Client: Which surface does this antibody Fv cover on its target, a DUF600 family protein from Pseudomonas?

Target: MSTDQGIYQGLGEILSAIAPQQAQWVSVEVELSPTGDHAKLFYDYQTEGSEPQWFVPEPARVDHDIRLLLIKLRAYFAGNNLFEQGKPWTRCMIKLDLQTGKFAADFKYE

Starting design: VH: QVQLVQSGAEVKKPGASVKVSCKASGYTFTNYFINWVRQATGQGLEWMGWMNFRSPVTRYAQKFQGRVTMTRNTSISTAYMELSSLRSEDTAVYYCARIPDPYFPPDDDESSVWGQGTTVTVSS VL: QSVLTQPPSVSAAPGQKVTISCSGSSSNIDDYGVYWYQQLPGTAPKLLIYSNDNRPSGIPDRFSGSKSGTSATLGITGLQTGDEADYYCGTWGLNITINYVFGGGTKLTVL

Modelled complex:
Amino acid sequence: MSTDQGIYQGLGEILSAIAPQQAQWVSVEVELSPTGDHAKLFYDYQTEGSEPQWFVPEPARVDHDIRLLLIKLRAYFAGNNLFEQGKPWTRCMIKLDLQTGKFAADFKYE
Amino acid sequence: QVQLVQSGAEVKKPGASVKVSCKASGYTFTNYFINWVRQATGQGLEWMGWMNFRSPVTRYAQKFQGRVTMTRNTSISTAYMELSSLRSEDTAVYYCARIPDPYFPPDDDESSVWGQGTTVTVSS
Amino acid sequence: QSVLTQPPSVSAAPGQKVTISCSGSSSNIDDYGVYWYQQLPGTAPKLLIYSNDNRPSGIPDRFSGSKSGTSATLGITGLQTGDEADYYCGTWGLNITINYVFGGGTKLTVL
């Protein structure tokens, strides 16, 4: 098992824990600073029959732990030459399907 | 009165499997994670994993990965832990518990509730 | 070989005070709240302290907790013979994934 799969599992565990009741999916979009010492986090979810909605997780620890895991993930990319075009990604969209447990991550390079 | 009530003691042979049940009452079952913890005689507590009831997501301690399966039946507020390929070292009391969650902490009075324990004896 | 280190045993006379230490690391105790459990002989563990220094309802104030850096301490004053039990610290830790860890346990004897 690759070490980055443990990081993805950790991100999914956090998202599943904070998901609003009856959500079909939950997501976070993260703008991560170059050093990782600051991040902007935007959370969304959707319940059946409704439009997607934003939310803010109650404990501040959620933002902190997601940021730390993404610092580790970006370091993993650097150490394994996984960056597209050799440049670090600056944004990450993470989505967890709460019905299936499917996890998706999408990275933006700028 | 929040309660976790576990199934009765089991005696198993090496190589068999055991499935322990944990029935919750007095709270909304799907609002809290269930953890499984074991304790061999004269030994400390050993965390086995946790189960989230809002999604299929589970977390197993690395030591038990590949041998443990945690499942649920939410219609009867019951969690299950199955441990396969049993060895004599698996002889222990197995607990289900609500352990305070780092990301969705409940109120303090309801933050930790333990089942009575299920003794599993693996004898050759 | 527990991630959290506790002394294996402590003892004191009725009415006295005892402390039980719990040593961890920056990836667990330093970042996460510490929990303390009492396990009386033949029973399931019971939560005594949550989030370092908070007592659940029904736990007397002679039980106290504190944390400094990567170490935590459970204090018990006014010892009673009924306090004779095993005591465990526990916490969440984030290395790559989130895991719960227990200390090795401390046997308290009230002489």

Consultant: It covers an N-terminal helix and the loop after it, a second helical stretch, and a loop between strands near the C terminus. Every structure and outcome here is computed, with nothing measured. HC and LC mark the binder's heavy and light chains, each numbered sequentially; unprefixed residues are the target's.

In CDR-H3, HC Tyr103 lies across both helices and hydrogen-bonds to Asp65. CDR-H2 reaches from Glu13 and Ser16 to the Leu98 loop, while CDR-L3 covers the start of the first helix.

Client: How does HC p.Phe29Asp + HC p.Thr30Asn, in CDR-H1, fare?

Consultant: Predicted binding is greatly improved, and this becomes the working design. Neither old residue has a steady target contact; HC Asp29 now rests against Gln21, while HC Asn30 still has none. Hydrogen bonds also shift: HC Asn31 trades Gln21 for the Ala19 backbone, HC Arg54 trades the backbone of Ala17 for that of Pro20, and HC Ser55 gains that of Leu98. Polar residues may suit this polar edge, but neither change can be credited alone.

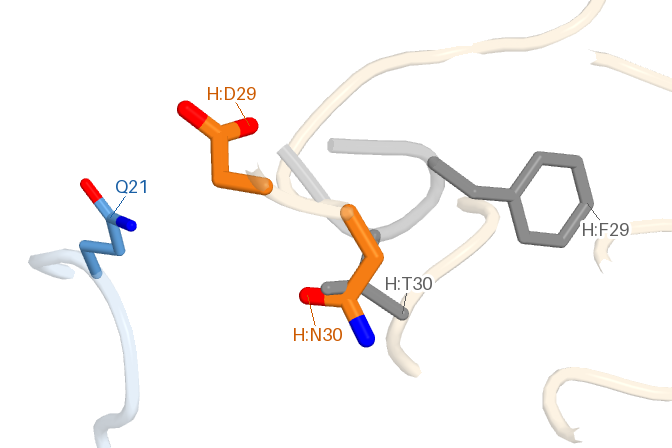
HC p.Phe29Asp + HC p.Thr30Asn near Gln21, with the old binder laid onto the new pose, old side chains gray, new ones orange and target residues blue. Only one of the repeated predictions is pictured each time, with dashes for its possible hydrogen bonds; the discussion ignores those that don't recur across predictions.

Client: What about HC p.Arg59Ser + HC p.Tyr103Phe?

Consultant: That is a large predicted loss. HC Ser59 keeps the arginine's contact with Glu13 and adds a hydrogen bond. HC Phe103 still touches Ile14, Ala17, Ile18, Arg61 and Val62, but has no hydroxyl to bond with Asp65. That is a plausible cause, though the changes are not separated, and HC Trp50 also loses Glu13.

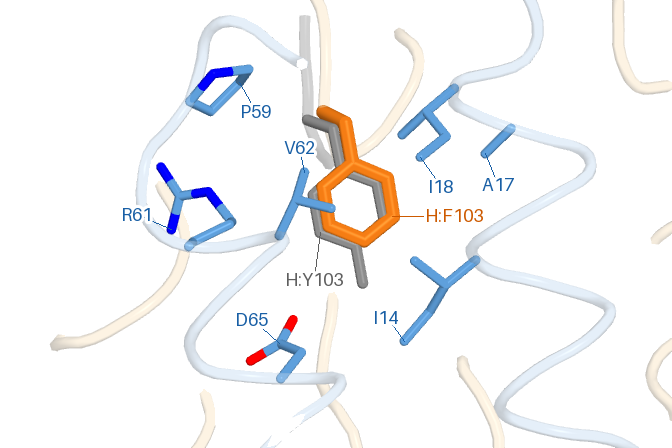
HC p.Tyr103Phe among Ile14, Ala17, Ile18, Arg61, Val62 and Asp65.

Client: And its neighbour, HC p.Phe104Ile?

Consultant: It is predicted to be harmful. The phenylalanine lies against Ile18, whereas isoleucine only grazes Ala17 and Pro59. HC Pro105 picks up Pro59, which apparently cannot make up for the ring's reach.

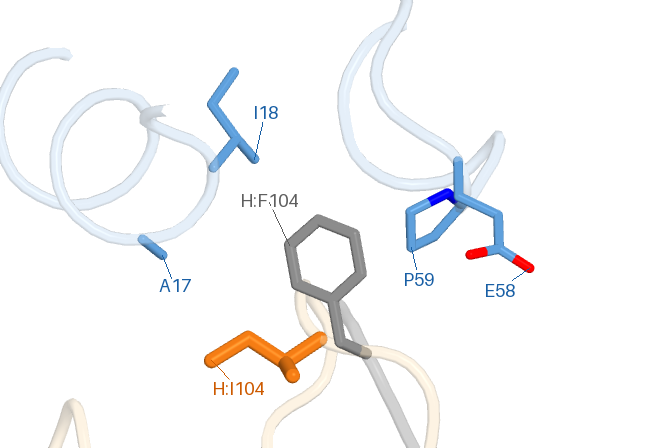
HC p.Phe104Ile beside Ala17, Ile18, Glu58 and Pro59.

Client: What does LC p.Asp31Gly do in CDR-L1?

Consultant: It is predicted to be beneficial and joins the working design. The aspartate's backbone hydrogen bond to Arg61 gives way to a faint touch. HC Asp101 gains Ala17, while CDR-H1 loses contacts with Gln21 and Ala19. These contacts do not readily explain the gain.

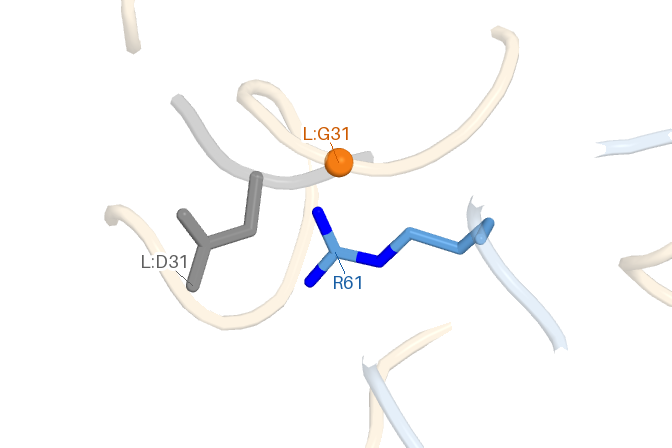
LC p.Asp31Gly beside Arg61.

Client: How about HC p.Ser55Met + HC p.Asp101Ile?

Consultant: Predicted binding is reduced. Methionine keeps the serine's contact with Leu98 and adds Ser16, and isoleucine meets Ala17 as aspartate does. HC Pro56 loses Gly101, so the extra bulk may displace CDR-H2, although either change could be responsible.

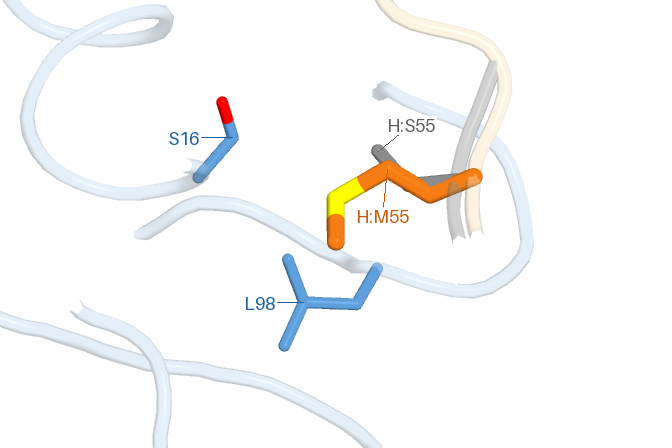
HC p.Ser55Met with Ser16 and Leu98.

Client: What happens with LC p.Ile96Gly, in CDR-L3?

Consultant: It is predicted to be severely damaging. Isoleucine sits against Gly6 and Ile7; glycine merely skims Gly6, Gly10 and Leu69. Glycines leave a helix surface open to close packing, and the binder probably has to supply the side chain that fills the space.

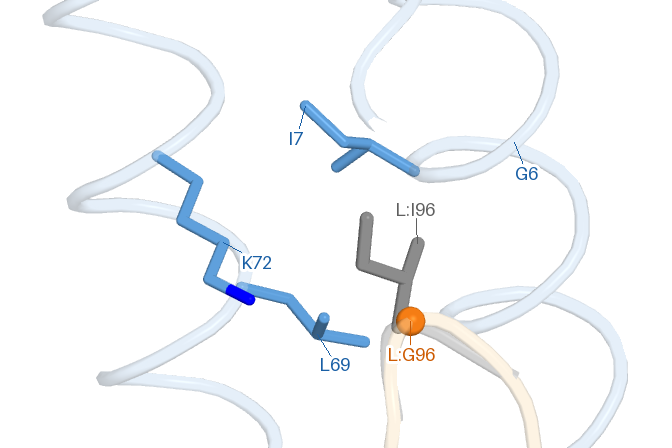
LC p.Ile96Gly near Gly6, Ile7, Leu69 and Lys72.

Client: And HC p.Tyr103Met + LC p.Ser26His?

Consultant: Predicted binding is sharply reduced, with no reliable pose from which to read new contacts. Methionine lacks both the ring that spans the helices and the hydroxyl for Asp65. LC Ser26, in CDR-L1, only brushes Arg61, so the tyrosine's removal is the likelier cause, though unproven.

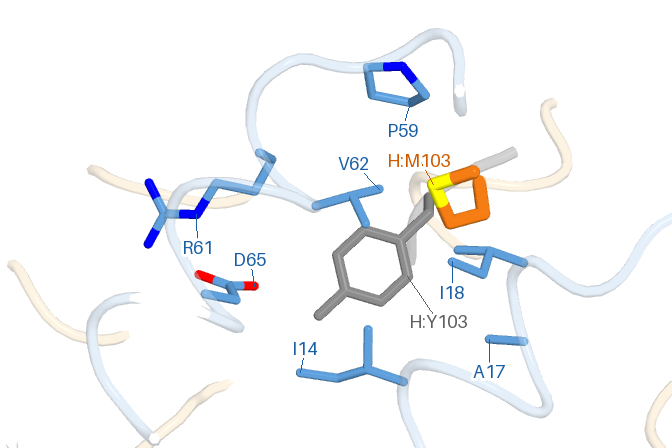
HC p.Tyr103Met laid onto the earlier design's pose, among Ile14, Ala17, Ile18, Arg61, Val62 and Asp65.

Client: What comes of HC p.Arg54Leu + LC p.Leu94Val?

Consultant: The pair is predicted to be highly deleterious, and the binder's placement becomes uncertain. HC Arg54 hydrogen-bonds to the backbone of Ala19 and Pro20, which a leucine side chain cannot do. LC Leu94 touches Asp65, and valine is shorter. Either could contribute.

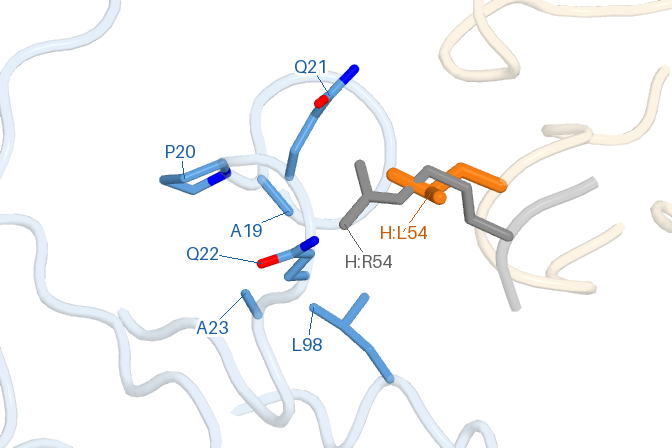
HC p.Arg54Leu beside the Ala19 to Ala23 stretch and Leu98.

Client: How does LC p.Asn54Gln, in CDR-L2, compare?

Consultant: Predicted binding is essentially unchanged, and the working design stays as it is. Neither amide holds a steady contact with the target, which probably explains why the extra length matters little.

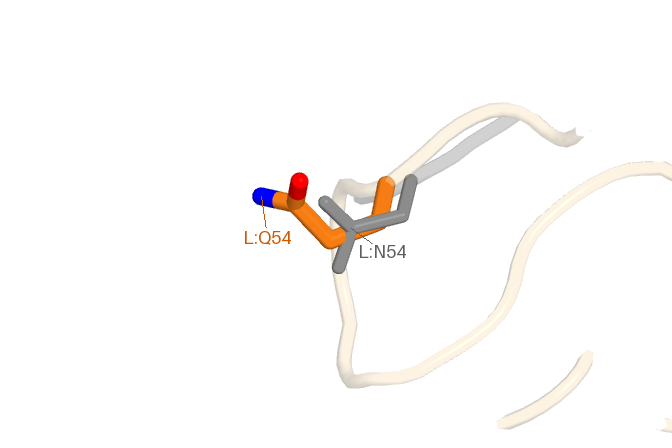
LC p.Asn54Gln, with no target residue close enough to draw.

Client: What about HC p.Phe33Tyr + HC p.Thr58Val?

Consultant: This variant brings a large predicted loss. HC Phe33 rests on Ala17, whereas tyrosine makes only glancing contact with Glu13, Ser16 and Ala17, and HC Asn52 loses its bond to the Ser16 backbone. HC Val58 keeps the threonine's main-chain hydrogen bond to Gln9. That suggests a poorly accommodated tyrosine hydroxyl, without clearing the valine.

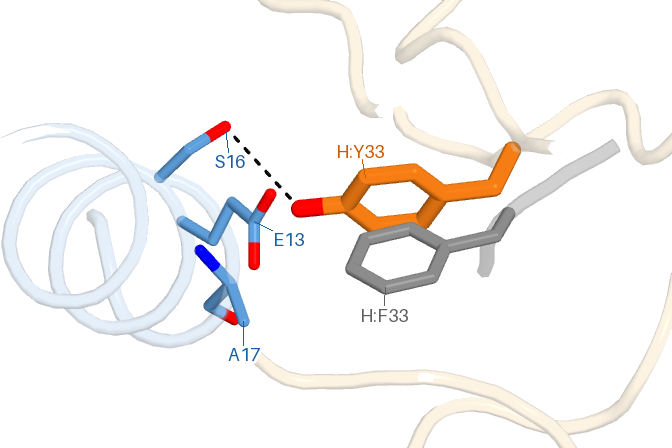
HC p.Phe33Tyr facing Glu13, Ser16 and Ala17.

Client: And HC p.Arg54Ile by itself?

Consultant: It is predicted to be very harmful, leaving no trustworthy pose. Isoleucine's side chain cannot donate hydrogen bonds to the Ala19 and Pro20 backbone. As a single change, it shows how sensitive this CDR-H2 position is.

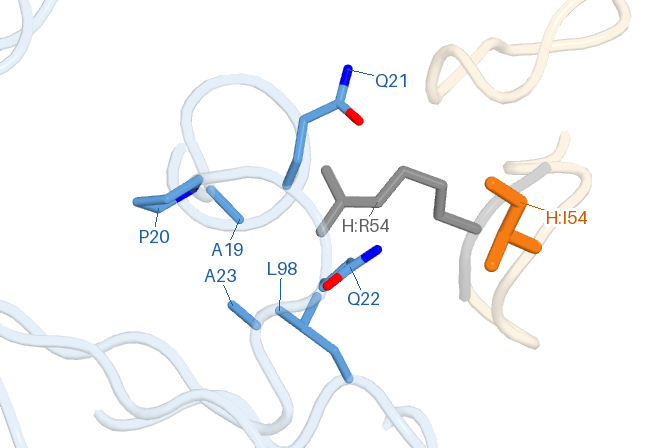
HC p.Arg54Ile near Ala19, Pro20, Gln21 and Leu98.

Client: What does HC p.Asn52His + HC p.Phe104Leu do?

Consultant: Predicted binding is greatly reduced. Asparagine hydrogen-bonds to both the side chain and backbone of Ser16; the bulkier histidine simply leans on it. Leucine gives up Ile18 and scarcely reaches Ala17. HC Arg54 also moves from Ala19 and Pro20 to Ala23, and new CDR-H1 hydrogen bonds apparently do not compensate. The blame cannot be divided between the changes.

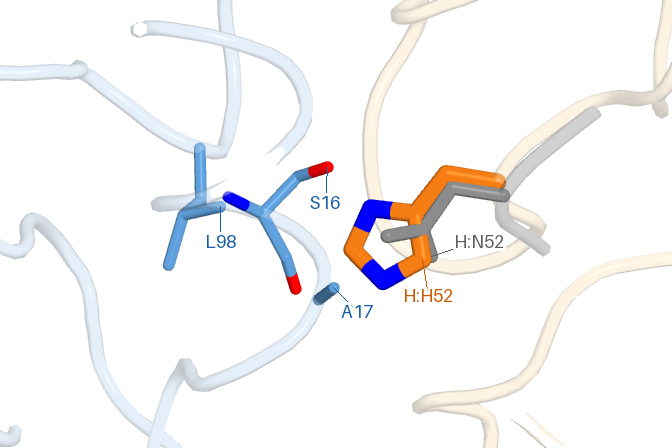
HC p.Asn52His with Ser16, Ala17 and Leu98.

Client: How about HC p.Arg54Lys + LC p.Asn54Gln?

Consultant: This is a predicted gain, and both changes enter the working design. Lysine bonds to the backbone of Ala17 and Ala19, in place of Ala19 and Pro20. HC Ser55 gains a hydrogen bond to Ser16 and HC Val57 meets Leu96, while HC Asn52 loses the Ser16 backbone. The LC change still has no steady contact and is predicted to be neutral alone, so lysine is probably responsible. Its positive tip plausibly suits the exposed carbonyls where the helix ends.

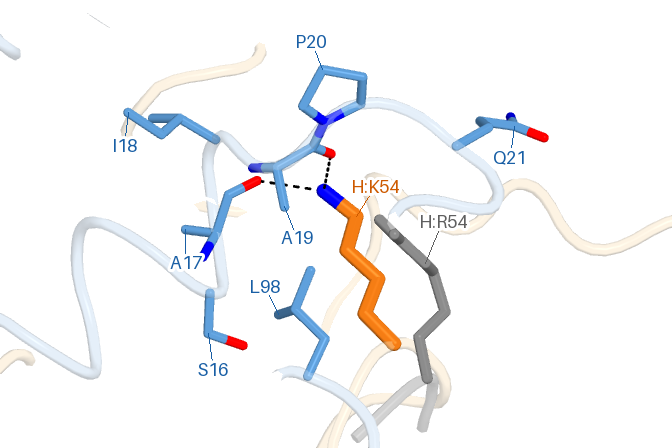
HC p.Arg54Lys beside the Ser16 to Gln21 stretch and Leu98.

Client: From there, what about HC p.Lys54Ile?

Consultant: It is predicted to be strongly deleterious, and no dependable pose emerges. The amine that bonds to Ala17 and Ala19 is gone, again suggesting a need for a long, positively charged donor.

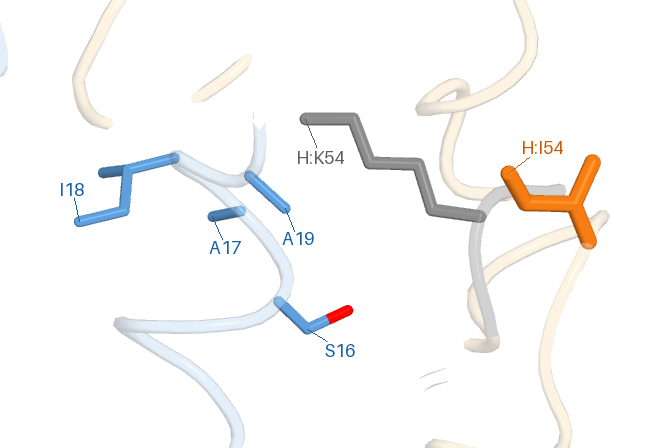
HC p.Lys54Ile with Ser16, Ala17, Ile18 and Ala19.

Client: And HC p.Pro56Gly + HC p.Thr58Pro?

Consultant: The predicted loss is large, and the pose is too uncertain to interpret. Glycine removes the ring that lies against Gln99, Thr100 and Gly101. Proline has no backbone NH and may disrupt the main-chain bond between HC Thr58 and Gln9. Either could reshape CDR-H2.

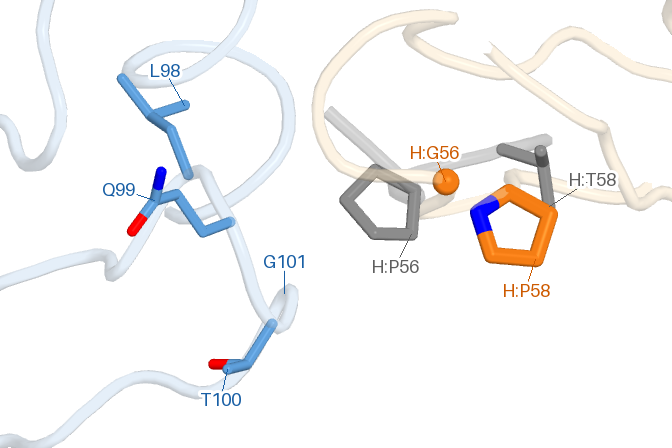
HC p.Pro56Gly + HC p.Thr58Pro near Leu98, Gln99, Thr100 and Gly101.

Client: Which design ranks highest overall?

Consultant: The one carrying HC p.Phe29Asp + HC p.Thr30Asn + HC p.Arg54Lys + LC p.Asp31Gly + LC p.Asn54Gln. Its predicted binding is greatly improved over the start, and its interface is modelled with confidence.

Final design: VH: QVQLVQSGAEVKKPGASVKVSCKASGYTDNNYFINWVRQATGQGLEWMGWMNFKSPVTRYAQKFQGRVTMTRNTSISTAYMELSSLRSEDTAVYYCARIPDPYFPPDDDESSVWGQGTTVTVSS VL: QSVLTQPPSVSAAPGQKVTISCSGSSSNIDGYGVYWYQQLPGTAPKLLIYSNDQRPSGIPDRFSGSKSGTSATLGITGLQTGDEADYYCGTWGLNITINYVFGGGTKLTVL

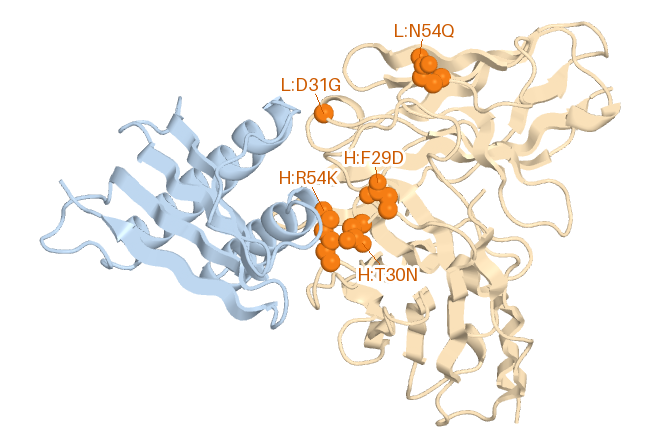
The whole final complex, target pale blue and binder pale orange, with side chains that differ from the start as orange spheres.

Client: So what does this target want from a binder?

Consultant: Single changes give the clearest lessons. The predictions favor lysine or arginine at HC 54 for the backbone around Ala19, a substantial hydrophobic side chain at LC 96 over Gly6 and Ile7, phenylalanine over isoleucine at HC 104, and glycine over aspartate at LC 31.

Less certainly, paired changes favor tyrosine at HC 103 to span the helices and reach Asp65, asparagine at HC 52 for Ser16, phenylalanine at HC 33 on Ala17, proline at HC 56 against the Gln99 loop, and small polar residues at HC 29 and 30 near Gln21. The predictions argue against aliphatic residues at HC 54, stripping away packing side chains, and adding bulk or disturbing the backbone in CDR-H2.